# Substitutions in a nanobody directed against a gammaproteobacterial toxin

An aspartate flanked by leucines and methionines marked a largely helical site on the target, a toxin from Gammaproteobacteria.

Target sequence: MTRYQFTIQARQDLIQIRRFTLEHWGSKHSISYLEELKRTVELLSDMPLMGKNCSDDLGKDIYRFLCGSHAIYYFTISGSIIVIAILHQSMVPENHLTNRL

Starting nanobody: QVQLQESGGGLVQAGGSLRLSCAASGYTGTFKAMAWYRQAPGKEREFVAAITRSGFAVYADSVKGRFTISRDNAKNTVYLQMNSLKPEDTAVYYCAAYTYVRGIRVTYWGQGTQVTVSS

All structures were predicted, and the binding outcomes were computed from them rather than measured. Numbering is sequential along each chain and follows no antibody scheme. Each candidate was made from, and compared with, the best design so far, called the reference.

## Candidate 1

The nanobody received isoleucine in place of Phe56 (CDR2), which had rested against target Arg39, and arginine in place of Tyr98 (CDR3), which had hydrogen-bonded to target Asp46. Predicted affinity fell sharply. The complex could not be modelled reliably, and neither substitution could be blamed alone.

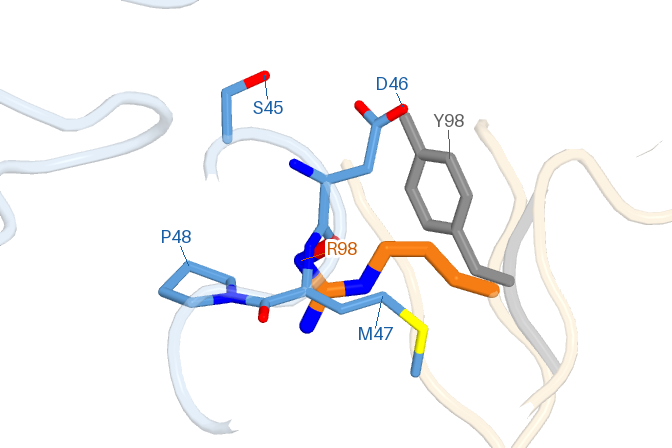
Arginine (orange) in place of Tyr98 (gray), with target Ser45, Asp46, Met47 and Pro48 (blue). Dashes in these pictures mark polar contacts in a single prediction; only those that persist from model to model count as bonds in the text.

## Candidate 2

Asparagine in place of Ala33 altered a CDR1 residue that had only grazed target Leu43 and Met47. Predicted binding was greatly improved, and this became the reference. Asn33 settled against both residues and hydrogen-bonded to target Asp46, while binder Lys32 gained a salt bridge to that aspartate. The small amide probably filled spare room while giving the carboxylate a partner.

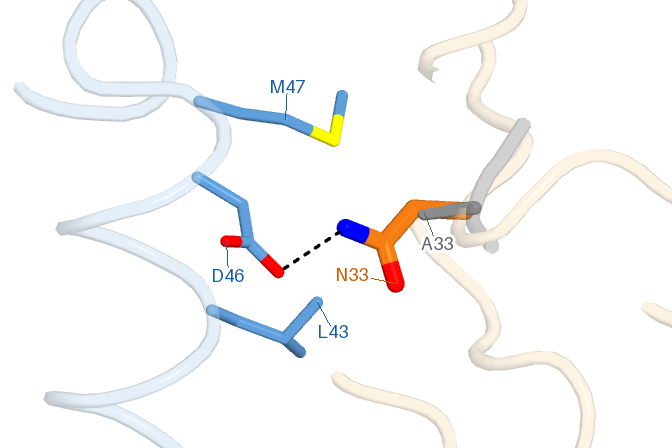
Asparagine in place of Ala33, with target Leu43, Asp46 and Met47.

## Candidate 3

Histidine was tried in place of Lys32, the CDR1 salt-bridge partner of target Asp46. Predicted affinity decreased. His32 made no lasting contact with the target, probably because a shorter, mostly neutral side chain could not sustain the ion pair.

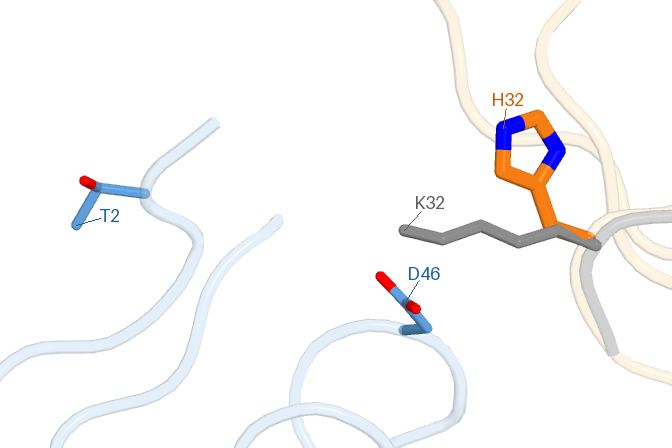
Histidine in place of Lys32, with target Thr2 and Asp46.

## Candidate 4

This candidate carried methionine in place of Asn33, which had touched target Leu43 and Met47 and hydrogen-bonded to Asp46. The substitution was predicted to impair binding severely. No dependable binding arrangement emerged; methionine may have been too long, and its side chain cannot donate a hydrogen bond.

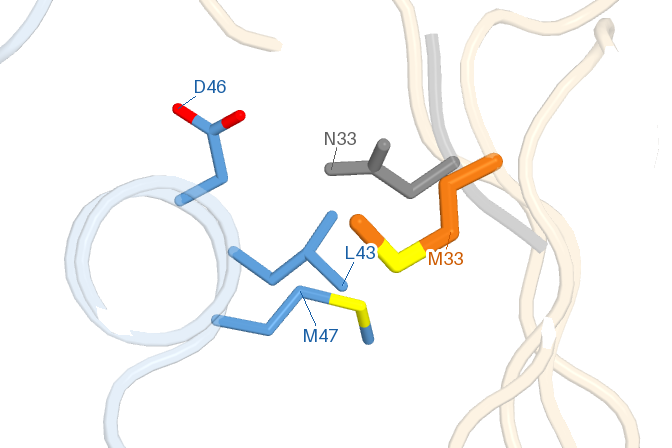
Methionine in place of Asn33, with target Leu43, Asp46 and Met47.

## Candidate 5

Valine in place of Thr52 exchanged a hydroxyl for a methyl where CDR2 met target Leu43. It was expected to hurt binding. Despite its similar size, Val52 only brushed that leucine, suggesting that added hydrophobicity did not make a closer fit here.

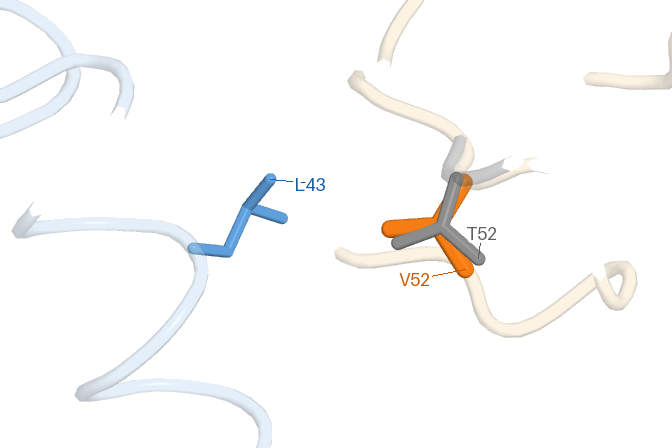
Valine in place of Thr52, with target Leu43.

## Candidate 6

Methionine was introduced in place of Phe56, whose ring lay across target Glu36, Arg39 and Leu43 in the reference. Predicted binding was reduced. Met56 retained target Arg39 and Leu43 but lost Glu36, and binder Asn33 parted from Leu43. New CDR3 contacts with target Arg3 and Asp46 did not compensate. A flexible chain probably covered the helix less well than a flat ring.

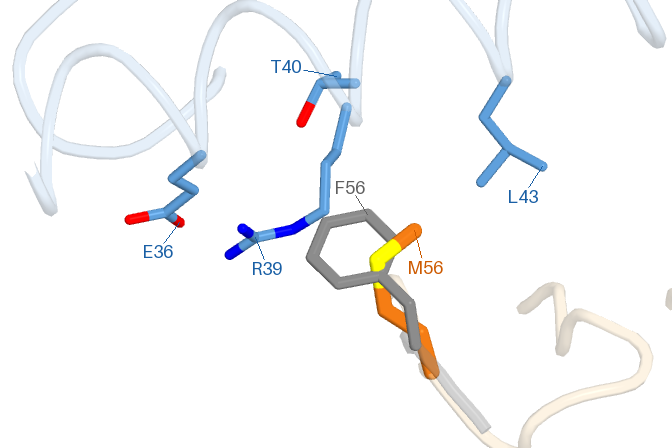
Methionine in place of Phe56, with target Glu36, Arg39, Thr40 and Leu43.

## Candidate 7

Valine in place of Phe56 put a short, branched side chain opposite the same helical turns. Predicted affinity fell. Val56 scarcely reached target Arg39, while binder Asn33 and Arg105 lost their close fit with target Leu43 and Gly79, respectively. Valine seemed too small to span this surface.

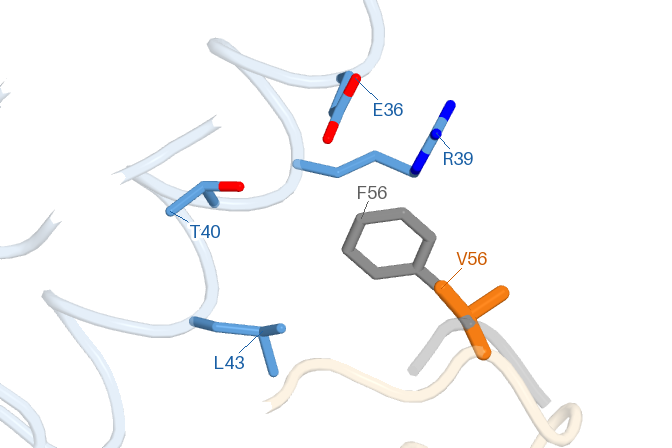
Valine in place of Phe56, with target Glu36, Arg39, Thr40 and Leu43.

## Candidate 8

Aspartate in place of Phe56 brought a negative charge to where the ring had met target Glu36, Arg39 and Leu43. Predicted affinity decreased steeply. Asp56 touched only Arg39, without a salt bridge, although binder Tyr100 gained a hydrogen bond to target Arg3. Repulsion from target Glu36, or the cost of partly burying a charge, may have compounded the loss of the ring.

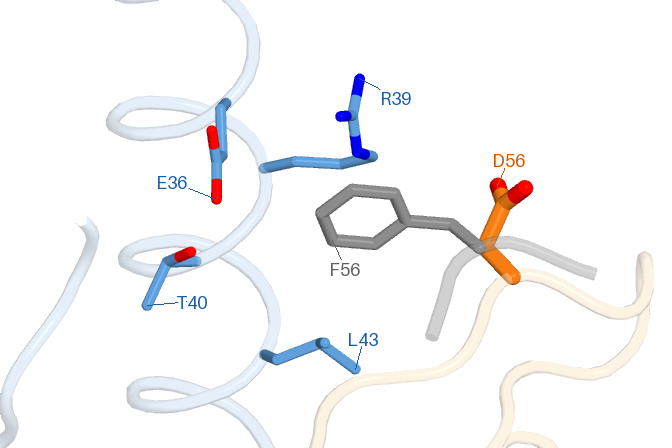
Aspartate in place of Phe56, with target Glu36, Arg39, Thr40 and Leu43.

## Candidate 9

CDR2 received serine in place of Thr52, which had leaned on target Leu43, and aspartate in place of Ser54, which had skimmed target Arg39. Predicted affinity rose, and both substitutions entered the reference. Asp54 formed a salt bridge with Arg39, whereas Ser52 touched Arg39 and Leu43 only lightly. Binder Arg105 traded close contact with target Gly79 for Asp46, and binder Asn33 drew away from target Leu43. The salt bridge was a plausible contributor, but neither substitution was tested alone.

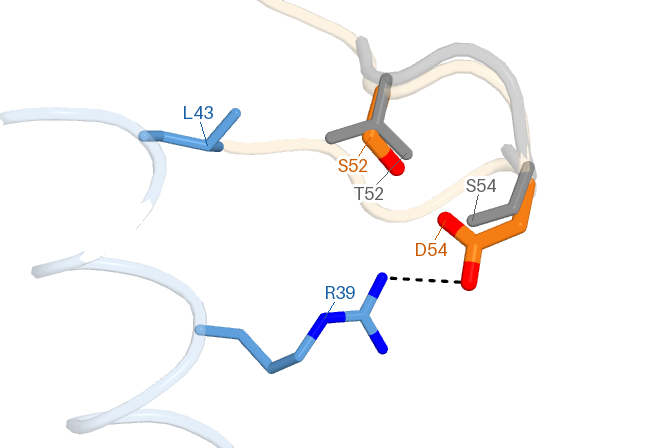
Serine in place of Thr52 and aspartate in place of Ser54, with target Arg39 and Leu43.

## Candidate 10

Glutamine was tried in place of Arg105 (CDR3), which had hydrogen-bonded to the backbone of target Ser45 and lain against Asp46 and Pro48. Predicted binding was essentially unchanged, so the reference stood. Gln105 made only glancing contact with target Ser45, Asp46 and Gly79. Binder Asn33 regained target Leu43, and binder Tyr98 took over from Tyr100 in hydrogen-bonding to target Asp46. These adjustments may have offset the loss.

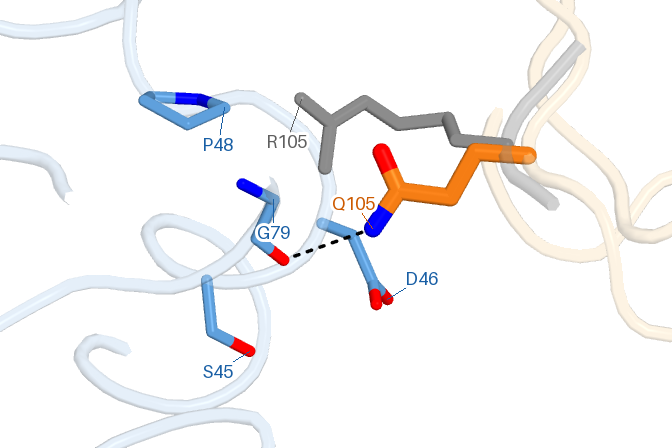
Glutamine in place of Arg105, with target Ser45, Asp46, Pro48 and Gly79.

## Candidate 11

Leucine in place of Phe56 offered aliphatic bulk where the ring had covered target Glu36, Arg39 and Leu43. It was predicted to impair binding. Leu56 kept only the Arg39 contact, suggesting that the ring's shape and reach mattered beyond its hydrophobicity.

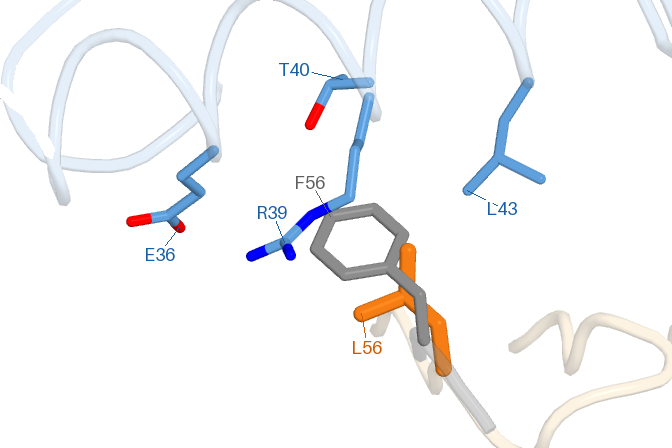
Leucine in place of Phe56, with target Glu36, Arg39, Thr40 and Leu43.

## Candidate 12

This candidate had tryptophan in place of Asn33, then touching target Met47 and hydrogen-bonded to Asp46. Predicted binding was greatly reduced. Trp33 kept both interactions and also reached target Leu43, so its own contacts did not explain the result. However, binder Phe56 lost target Leu43 and binder Arg105 lost target Pro48, hinting that the bulky indole unsettled the wider interface.

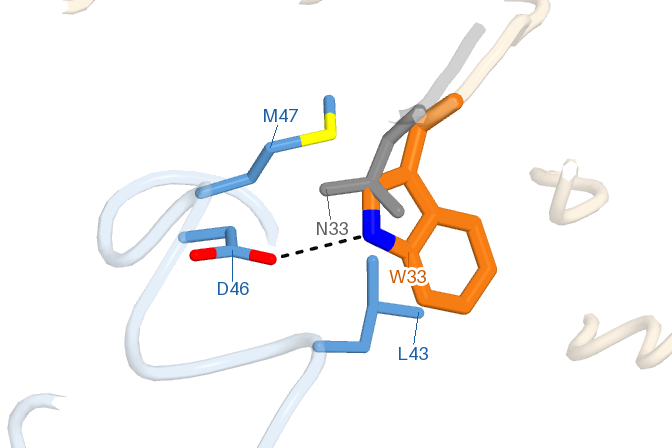
Tryptophan in place of Asn33, with target Leu43, Asp46 and Met47.

## Candidate 13

Lysine in place of Arg105 put a different cation where the arginine had engaged target Ser45, Asp46 and Pro48. Predicted affinity stayed about level, and the arginine was retained. Lys105 hydrogen-bonded to the backbone of target Asp46 and Gly79, and binder Asn33 again reached target Leu43. Taken with the glutamine result, this suggested a tolerant position.

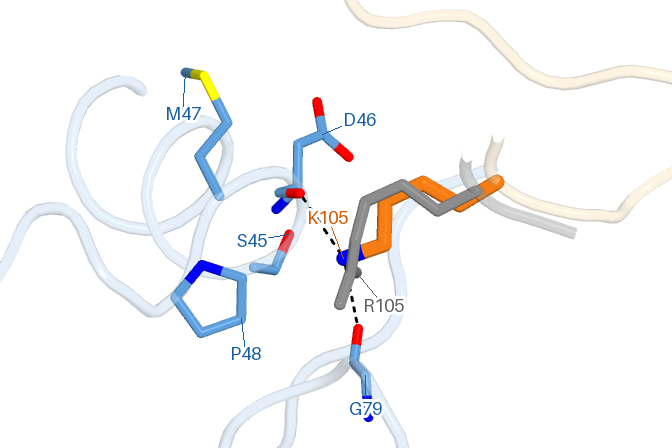
Lysine in place of Arg105, with target Ser45, Asp46, Met47, Pro48 and Gly79.

## Candidate 14

Serine in place of Phe56 set a small polar group where the ring had spanned target Glu36, Arg39 and Leu43. Predicted affinity decreased. Ser56 had no persistent partner on the target, and the salt bridge from binder Asp54 to Arg39 disappeared. The ring may have helped to position that arginine, although the bridge had also survived with leucine.

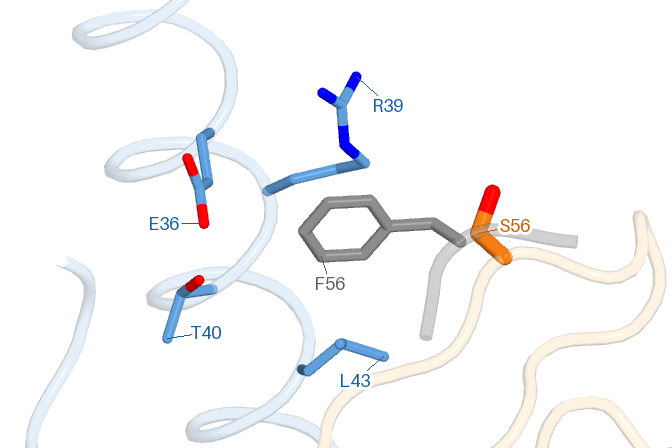
Serine in place of Phe56, with target Glu36, Arg39, Thr40 and Leu43.

## Candidate 15

Tyrosine was introduced in place of Gly103, a CDR3 residue in faint contact with target Met1 and Arg3. Predicted binding was about the same, and the glycine stayed. Tyr103 lay against Met1, but contact with a possibly mobile chain end seemed to add little.

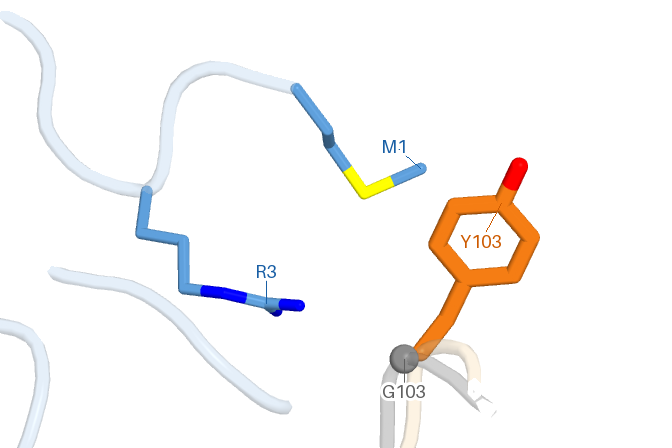
Tyrosine in place of Gly103, with target Met1 and Arg3.

## Candidate 16

CDR3 received glutamine in place of Tyr98, which in the reference rested on target Met47. Predicted affinity increased, and the substitution was kept. Gln98 contacted both Asp46 and Met47 of the target. Binder Asn33 and Ala50 closed onto target Leu43 and Met50, respectively, while binder Arg105 shifted its packing from target Asp46 to Gly79. The slimmer, neutral side chain may have let the surfaces sit closer together.

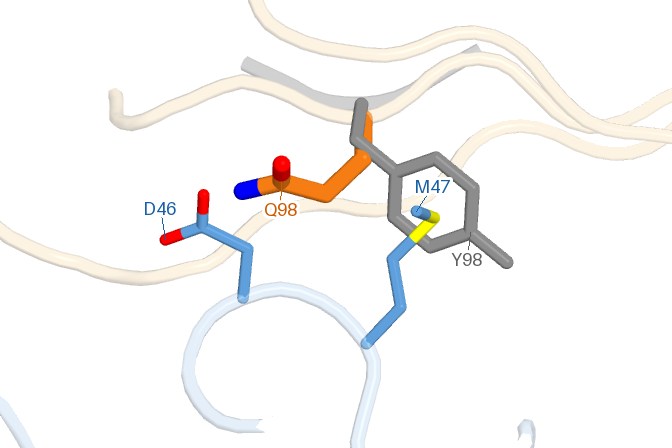
Glutamine in place of Tyr98, with target Asp46 and Met47.

## The resulting design and the target's preferences

Candidate 16 was the best overall, differing from the start by Asn33, Ser52, Asp54 and Gln98. Its interface was modelled with confidence, and its predicted binding was greatly improved over that of the starting nanobody.

Final nanobody: QVQLQESGGGLVQAGGSLRLSCAASGYTGTFKNMAWYRQAPGKEREFVAAISRDGFAVYADSVKGRFTISRDNAKNTVYLQMNSLKPEDTAVYYCAAQTYVRGIRVTYWGQGTQVTVSS

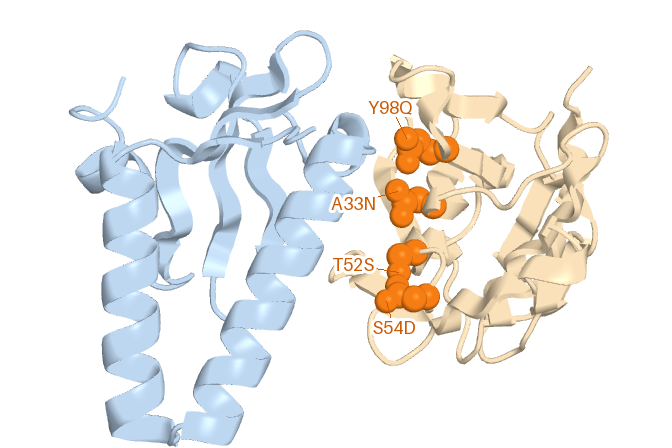
The whole final complex, with the target pale blue, the nanobody pale orange and the side chains that differ from the start as orange spheres.

Around target Asp46, the predictions favored a positive lysine at binder position 32 and a compact hydrogen-bond donor, asparagine, at 33. Glutamine was preferred to tyrosine at 98, with binder Tyr100 also hydrogen-bonding to the aspartate. Along the helix bearing target Glu36, Arg39 and Leu43, they favored the aromatic ring of binder Phe56, and Ser52 together with an acidic Asp54 facing the arginine. Binder Tyr37, Phe47, Ala50 and Val58 covered the hydrophobic surface formed by target Leu43, Leu49, Met50 and Phe65, but were never varied. Binder positions 103 and 105 tolerated the substitutions tried.

The predictions argued against histidine at binder position 32, long or bulky residues at 33, valine in place of threonine at 52, and giving up the ring at 56, especially for an acid.